Client: One residue on this target catches my eye: an arginine in a loop, which the modelled antibody approaches from both of its chains. The target is a head-tail connector protein from Oscillibacter, and the binder is an antibody Fv.
Target sequence: MAELTEERRKTLLAYCRIDEEDPDVSLVPGWYAASVAYMTGAGVSIPQDGTDRRALYDLCINYMVLDKYERRNMTITGPIVAENPAFRQTLNQLKLTEPVPELGTGSGG
Starting heavy and light chains: VH: EVQLVESGGGLVQPGGSLRLSCAASGFTVLYYWIHWVRKAPGKGLEWVARIVPFAGSTRYADSVKGRFTISADTSKNTAYLQMNSLRAEDTAVYYCSRDSENGLAPGAYWGQGTLVTVSS VL: DIQMTQSPSSLSASVGDRVTITCRASQDFSSFFAWYQEKPGKAPKLLIYSATTLQSGVPSRFSGSRSGTDFTLTISSLQPEDFATYYCQQSSRRSDTFGQGTKVEIK

The two are predicted to dock like this:
Amino acid sequence: MAELTEERRKTLLAYCRIDEEDPDVSLVPGWYAASVAYMTGAGVSIPQDGTDRRALYDLCINYMVLDKYERRNMTITGPIVAENPAFRQTLNQLKLTEPVPELGTGSGG
Amino acid sequence: EVQLVESGGGLVQPGGSLRLSCAASGFTVLYYWIHWVRKAPGKGLEWVARIVPFAGSTRYADSVKGRFTISADTSKNTAYLQMNSLRAEDTAVYYCSRDSENGLAPGAYWGQGTLVTVSS
Amino acid sequence: DIQMTQSPSSLSASVGDRVTITCRASQDFSSFFAWYQEKPGKAPKLLIYSATTLQSGVPSRFSGSRSGTDFTLTISSLQPEDFATYYCQQSSRRSDTFGQGTKVEIK
């Protein structure tokens, strides 16, 4: 399960420039969970902490949360995350380099 | 190695325009907050503007809002500061800087600066 | 905007002295706070971030502390290379502001 630790929450808020006193800060855990779910649905598992792969993964999460924050009060005219070429390029790199399970493990899953 | 190199400074008359460039190497500018910070002669540091190109999010100091525009060209790995309606008080060395990798430290990396002089 | 009032604006000190520089924020904030060193002709250098965390490669004689809206940079034993101007900075959603600077000069 991808829990939002306090340490991760601090770096997420710092990257997004969301103050602790922000009236919408309470929405951040939900945006984080939705962003993790999006990555899992795209075939990207949560990388090991402290790796370069985790750093790229975390940037994708940061972007998705920042995008939700920036759009919270906007009209629906901006680009959708899935249509952002930069995000898709990074996501595709993660998908194509997803670690392969060991030989002999069952399919599915 | 992370490097930032500013260019485009020079002498300009009041009311004129300049575009500054911040060429980045050792990282992809797309993913990081990039700032412009200036230091006027005999004065301290003043934050000017910031952008994260990945999200297109920008913010400006009140002193430059409406006159300056921060942007990025990810194909050139370069951020820009378009300065219009320049005034004498805009005379300064302009630095670009980048946040740390985890976002906790603003100004973790800096360029060398480029001098802008606004004078008749 | 959050204003940062830095004091003193300058000080004279000798090598080996303990030096203390303060910044006061005009209002409380939960975003991060940084200290920078600036030498003539060079870009600013990050010393301390998150009010108390030492940046990699910065000597341990530098330390930061926070009490409410008061932030302190301490140099425990001043070295010849520490004669410079020091700036504090707050960074929040709405604003980024620097203190006016403290010039540390040789006595």
What does that arginine meet?

Consultant: It is the target's R17. In the starting model, heavy-chain D99 forms a salt bridge with it, while heavy-chain W33 and light-chain F32 pack against it. Nearby, heavy-chain F54 sits among the target's Y63, A86 and F87, and light-chain S30 faces the acidic E20 and E21. Binder numbers simply count along each chain. The structures and the verdicts on binding are all computed; no measured affinities support them, and whether any design really binds is unknown.

Client: Start with light-chain S30Y, in CDR-L1. The serine hydrogen-bonds to the target's E21 and to the backbone of E20. How does this variant compare with the baseline in affinity for the target?

Consultant: It is predicted to match the baseline closely, so the baseline stays. Y30 only grazes the target's D19 and E21, but neighbouring light-chain S31 gains a backbone hydrogen bond to D19. That gain may offset the lost serine contacts.

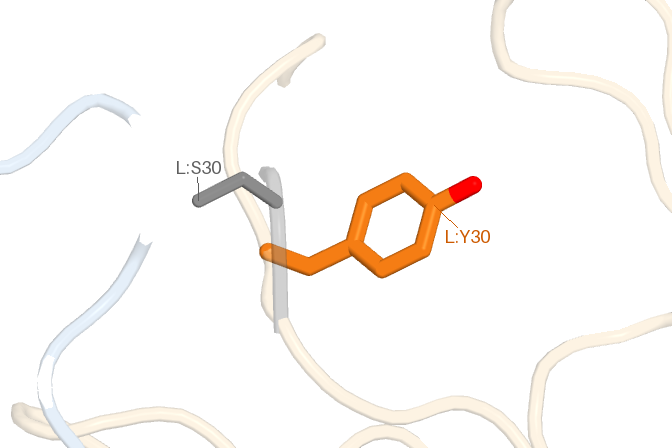
Light-chain S30Y, with the old side chain gray, the new one orange and the old binder laid onto the new pose; no target residue (blue in these close-ups) is near enough to be drawn. In every panel, a dashed line is a polar contact in that particular model; the description keeps to bonds found in a majority of the models.

Client: Next is heavy-chain F54L, in CDR-H2. The phenylalanine packs on the target's Y63, A86 and F87, and its backbone hydrogen-bonds to N84. Beneficial, detrimental or neutral?

Consultant: Detrimental, by prediction, and it is set aside. The model gives no trustworthy placement for L54, so its contacts can't be read. A plausible reason is that leucine, though greasy, lacks the flat aromatic ring that faces Y63 and F87.

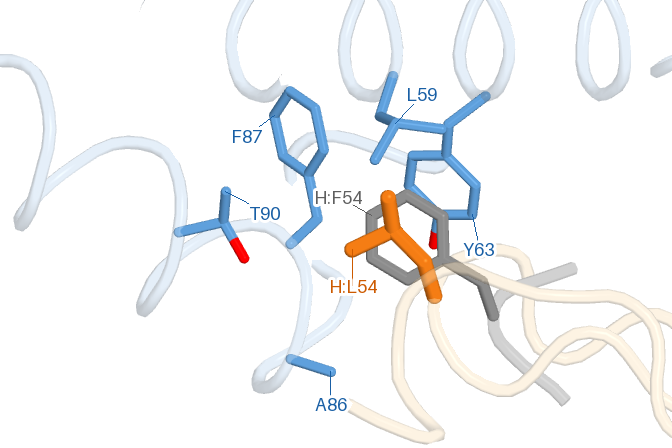
Heavy-chain F54L beside the target's L59, Y63, A86, F87 and T90.

Client: Back to light-chain position 30, with S30R. The serine still has its contacts with the target's E20 and E21. Does this replacement tend to improve or spoil binding?

Consultant: It is expected to spoil it, and the baseline is unchanged. Arginine's positive charge looks suited to this acidic patch, yet the model can't place the side chain reliably. The contacts therefore don't explain the result, but opposite charge alone is evidently not enough here.

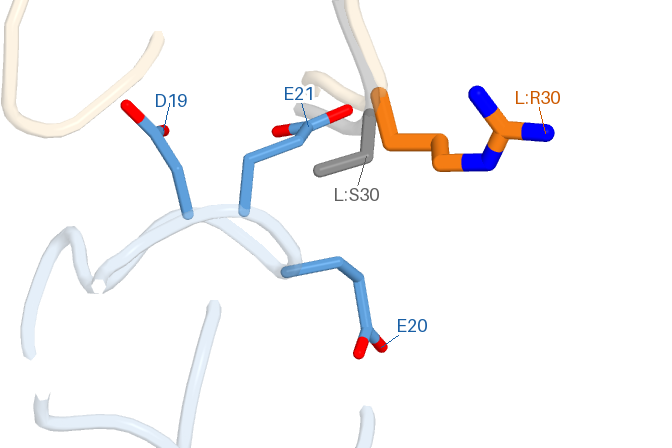
Light-chain S30R laid onto the earlier design's pose, near the target's D19, E20 and E21.

Client: Now light-chain S91N, in CDR-L3. The serine just brushes the target's R17. How does the variant compare with the baseline?

Consultant: It is predicted to outperform it, and becomes the new baseline. N91 itself still only brushes R17. Around it, light-chain F32 now reaches the target's I18 and light-chain R93 reaches E70, while heavy-chain Y31 loses a hydrogen bond to T90. Heavy-chain R50 also moves away from R17, and separating those two positive charges may help.

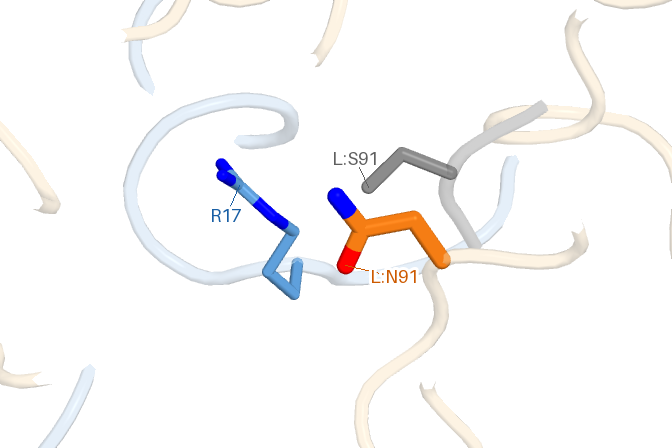
Light-chain S91N beside the target's R17.

Client: One position along is light-chain S92T. That serine has no steady contact with the target. Which label fits?

Consultant: Neutral, on the computed ranking, so it isn't carried forward. T92 makes only a glancing contact with the target's R17. Threonine is a slightly larger polar residue, and so small a change at the margin would plausibly matter little.

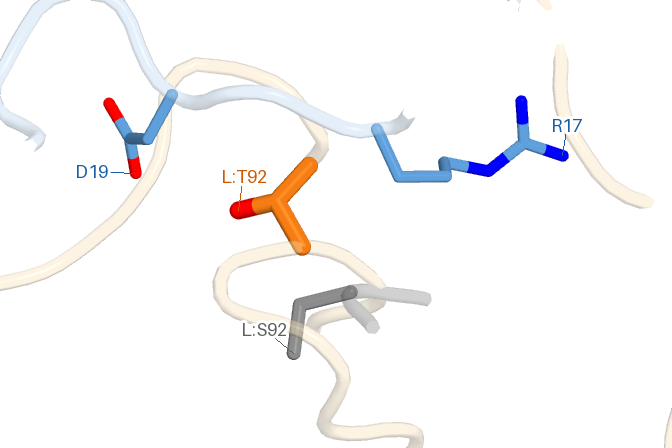
Light-chain S92T near the target's R17 and D19.

Client: What about heavy-chain Y31L, in CDR-H1? The tyrosine now packs on the target's L56 and L59. Does the change improve or spoil binding?

Consultant: It seems to do neither, as modelled, and the baseline stands. L31 keeps the packing on L59 but not on L56. Leucine is also hydrophobic, which probably suffices against these target leucines.

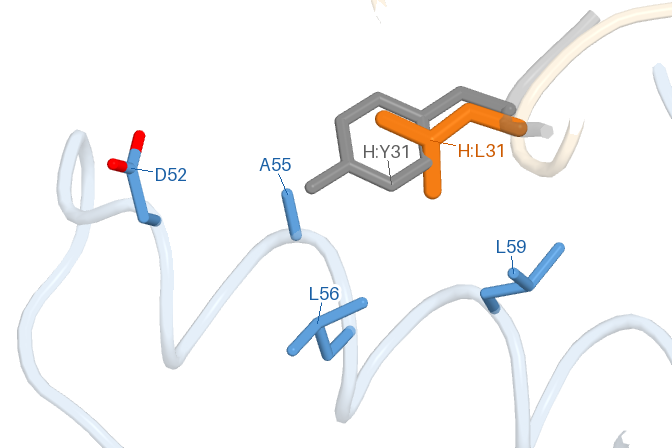
Heavy-chain Y31L near the target's D52, A55, L56 and L59.

Client: Light-chain position 30 again, this time S30N. In the current baseline, the serine's backbone hydrogen-bonds to the target's D19. How does this variant compare?

Consultant: It falls far short of the baseline in the predictions and is dropped. Asparagine is polar like serine but larger. No dependable position emerges for N30, so the contacts leave the size of the loss unexplained.

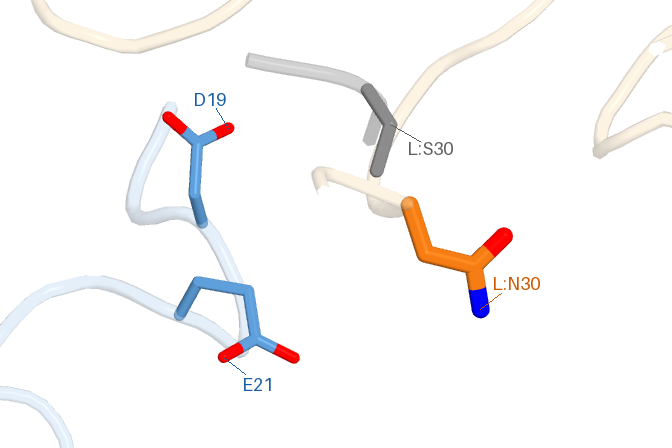
Light-chain S30N near the target's D19 and E21.

Client: Then a triple variant, heavy-chain F54V+D99E+L104V. F54 packs on the target's L59, C60, Y63, A86, F87 and T90, D99 holds its salt bridge to R17, and L104 packs on A14. What label does it get?

Consultant: Detrimental, and by a large predicted margin, so the baseline remains. None of the three new side chains is placed with confidence. Valine is smaller than either residue it replaces, so lost packing is a fair guess, but the blame can't be divided among the three.

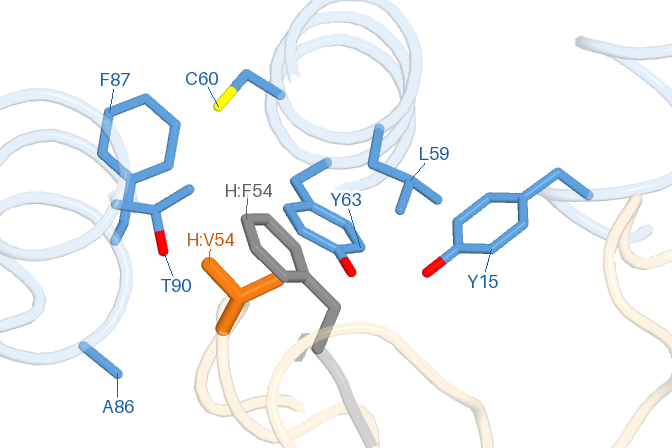
Heavy-chain F54V, from the triple variant, beside the target's Y15, L59, C60, Y63, A86, F87 and T90.

Client: Consider heavy-chain G103Y, in CDR-H3. The glycine barely meets the target's A14 and R17. Improve or spoil?

Consultant: It is predicted to improve binding, and becomes the new baseline. Y103 packs on the target's A14 and Y15, while light-chain R93 loses a hydrogen bond to the backbone of C16. Glycine has no side chain to offer, so the likely gain is the surface an aromatic ring now covers.

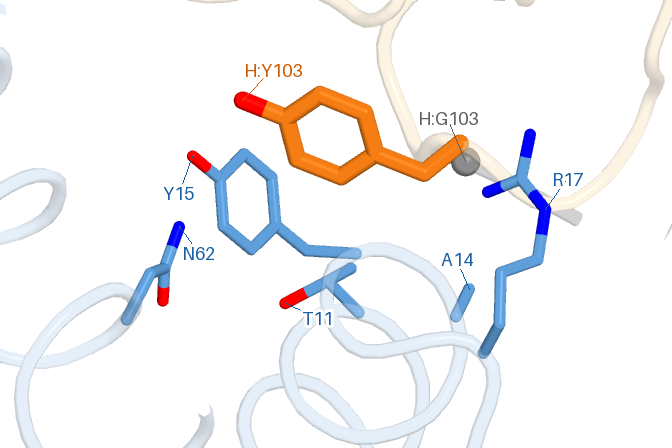
Heavy-chain G103Y near the target's T11, A14, Y15, R17 and N62.

Client: Another combination: heavy-chain S57R with light-chain S92T+R93M. S57 scarcely meets the target's E70, S92 has no steady contact, and R93 packs on C16, R17 and Y69 and has a salt bridge with E70. How does it compare?

Consultant: It is predicted to outperform the baseline and replaces it. Heavy-chain R57 forms salt bridges with the target's D67 and E70, though it also lies near the like-charged R71. Light-chain M93 gives up the E70 bridge and packs on R17 and L66; T92 only skims R17. The new opposite-charge pairing probably helps, but the shares of R57 and M93 can't be separated.

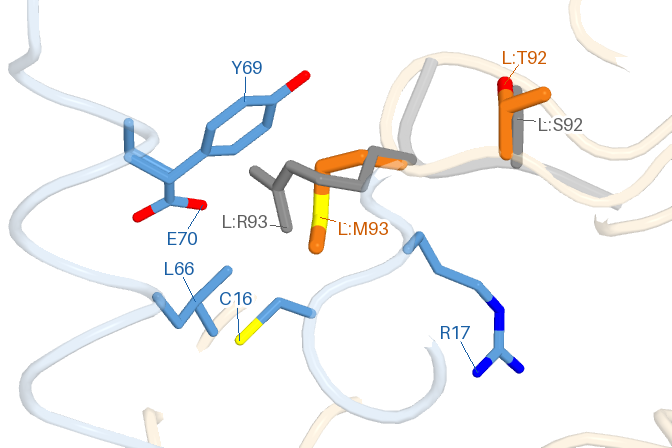
Light-chain S92T+R93M, from the triple variant, near the target's C16, R17, L66, Y69 and E70.

Client: Return to heavy-chain position 54 with F54D. The phenylalanine still packs on the target's L59, C60, Y63, A86, F87 and T90, with its backbone bonded to N84. Which label?

Consultant: Strongly detrimental, by prediction, so it goes no further. D54 keeps the backbone bond to N84, touches L59 and gains a hydrogen bond to the target's Y15, but the other packing disappears. A negative charge is a poor match for this largely greasy pocket.

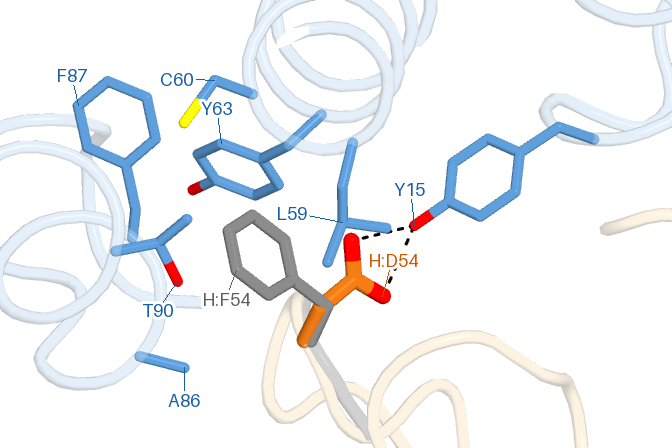
Heavy-chain F54D beside the target's Y15, L59, C60, Y63, A86, F87 and T90.

Client: And F54A, which trims that same phenylalanine and its packing to a methyl group?

Consultant: It is expected to spoil binding, and the baseline holds. A54 retains L59 and the backbone bond to N84, and heavy-chain A55 adds a backbone bond to N84. Heavy-chain R57 loses its packing on the target's E70. The likeliest cost is the pocket left unfilled by so small a side chain.

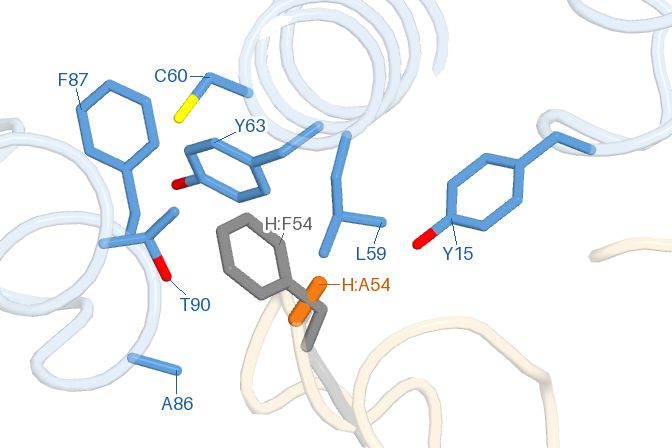
Heavy-chain F54A beside the target's Y15, L59, C60, Y63, A86, F87 and T90.

Client: Now a larger ring, heavy-chain F54W with light-chain M93K+R94K. F54 has the same pocket contacts, M93 packs on the target's R17 and L66, and R94 has no steady contact. How does it compare?

Consultant: It falls far short of the baseline, as predicted, and is discarded. Yet W54 keeps every contact of F54 and adds a hydrogen bond to the target's T90, and K93 gains a salt bridge with E70. K94 still touches nothing steadily. The contacts don't account for the drop, nor show which replacement causes it.

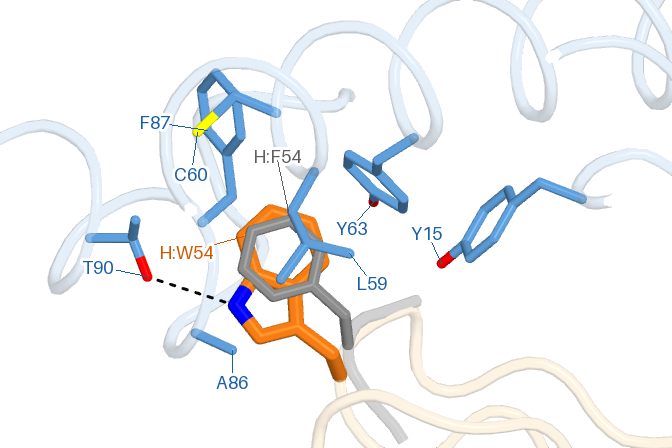
Heavy-chain F54W, from the triple variant, beside the target's Y15, L59, C60, Y63, A86, F87 and T90.

Client: Take heavy-chain R57L with light-chain F29I+M93R. R57 bridges to the target's D67 and E70, F29 brushes D19, and M93 packs on R17 and L66. What label?

Consultant: Detrimental, with a large predicted loss, so the baseline is kept. L57 merely skims the target's L66, and I29 has no steady contact. R93 does restore a salt bridge to E70. Losing R57's charge pairing is a plausible cause, though the three changes came together.

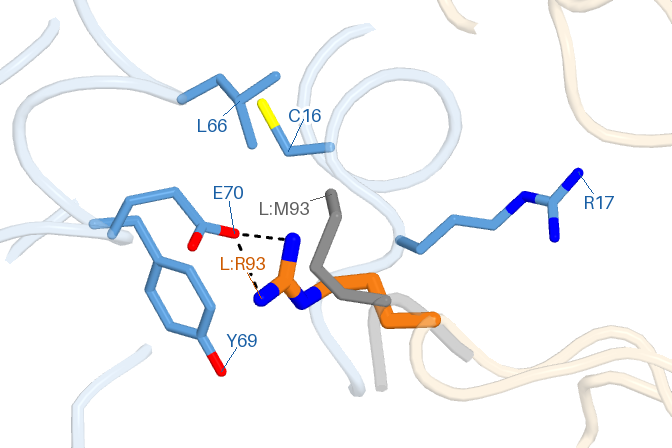
Light-chain M93R, from the triple variant, near the target's C16, R17, L66, Y69 and E70.

Client: Next is heavy-chain F54S with light-chain S30L+S31G. F54 fills its pocket, S30 brushes the target's D19, and S31 hydrogen-bonds to D19. Improve or spoil?

Consultant: It is predicted to spoil binding badly, and the baseline stays. None of the new residues has a pose worth trusting. Serine is too small and polar to replace the phenyl ring, and G31 has no side chain to bond with D19; either could contribute.

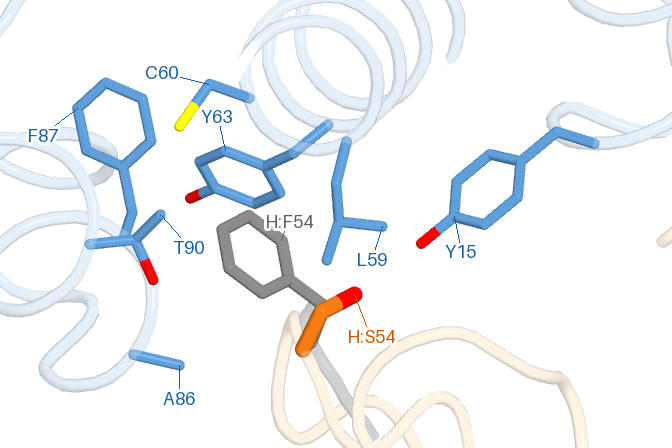
Heavy-chain F54S, from the triple variant, laid onto the earlier design's pose beside the target's Y15, L59, C60, Y63, A86, F87 and T90.

Client: Heavy-chain Y31R, then. The tyrosine packs on the target's A55, L56 and L59. How does it compare?

Consultant: It is predicted to match the baseline closely, so nothing changes. R31 only grazes Y15, A55 and L59. With leucine also tolerated earlier, this position seems to contribute little that depends on the exact side chain.

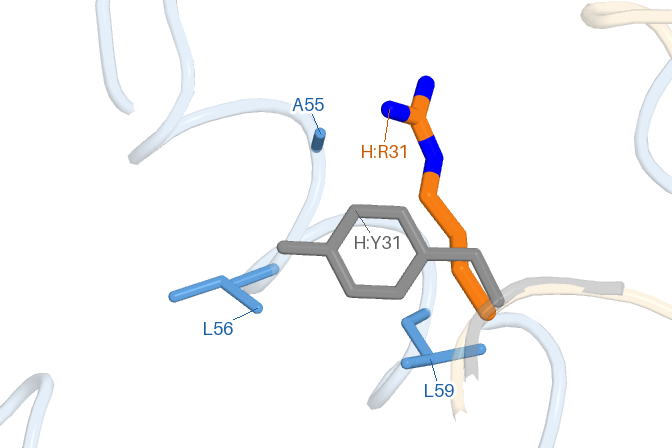
Heavy-chain Y31R near the target's A55, L56 and L59.

Client: And heavy-chain F54Y, which keeps the ring of the pocket-filling phenylalanine and adds a hydroxyl?

Consultant: Detrimental, by prediction, and not carried forward. Y54 keeps most of the packing and gains a hydrogen bond to the target's T90, but loses C60. Nearby, heavy-chain L30 loses L59 and W33 loses its packing on Y15. Placing a polar hydroxyl in a mostly greasy pocket may cost more than the new bond returns.

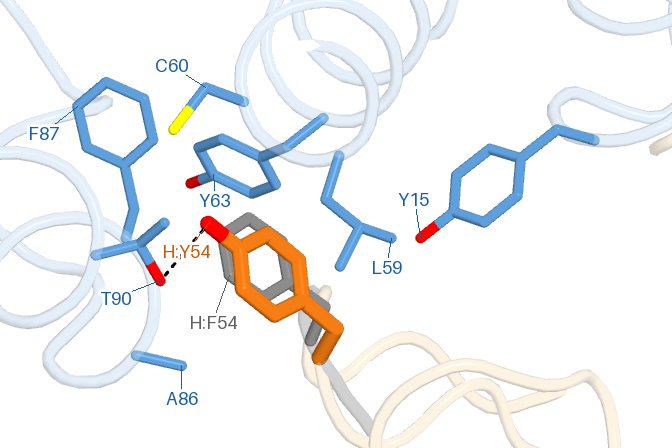
Heavy-chain F54Y beside the target's Y15, L59, C60, Y63, A86, F87 and T90.

Client: Which design stands at the end, and what does this target want from a binder?

Consultant: The best design carries heavy-chain S57R+G103Y and light-chain S91N+S92T+R93M, and is predicted to bind far better than the start.
Final heavy and light chains: VH: EVQLVESGGGLVQPGGSLRLSCAASGFTVLYYWIHWVRKAPGKGLEWVARIVPFAGRTRYADSVKGRFTISADTSKNTAYLQMNSLRAEDTAVYYCSRDSENYLAPGAYWGQGTLVTVSS VL: DIQMTQSPSSLSASVGDRVTITCRASQDFSSFFAWYQEKPGKAPKLLIYSATTLQSGVPSRFSGSRSGTDFTLTISSLQPEDFATYYCQQNTMRSDTFGQGTKVEIK

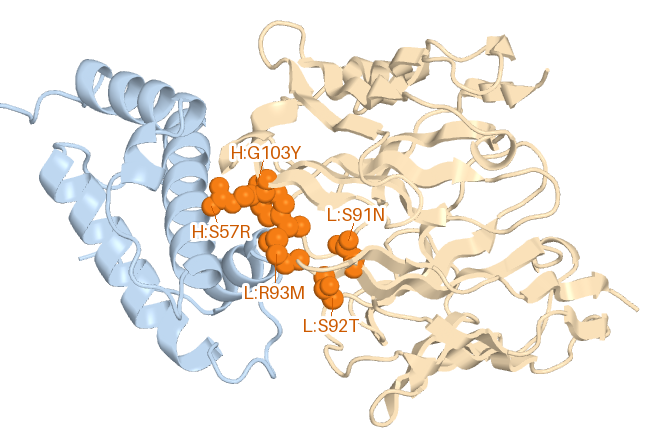
The whole final complex, target pale blue and binder pale orange, with side chains that differ from the start as orange spheres.

The predictions favor phenylalanine at heavy-chain 54, in the pocket lined by the target's L59, C60, Y63, A86, F87 and T90. Leucine, alanine, aspartate and tyrosine each lose there on their own; valine, serine and tryptophan lose only in combinations, so their own effects are less certain. An extra hydrogen bond doesn't rescue a replacement at this position.

Heavy-chain 103 favors an aromatic tyrosine over glycine, against the target's A14 and Y15. Heavy-chain 57 probably wants a positive charge facing D67 and E70, though it was never tested alone. Heavy-chain D99 suits R17 by charge, but its only replacement came in a combination.

On the light chain, asparagine at 91 is favored near R17. Keep serine at 30: arginine and asparagine lose there, while tyrosine merely held even in the starting design. Methionine at 93 belongs to the best design, but its own share is unresolved. Heavy-chain 31 is forgiving, and threonine at light-chain 92 was neutral when tried alone, so neither is the first place to seek gains.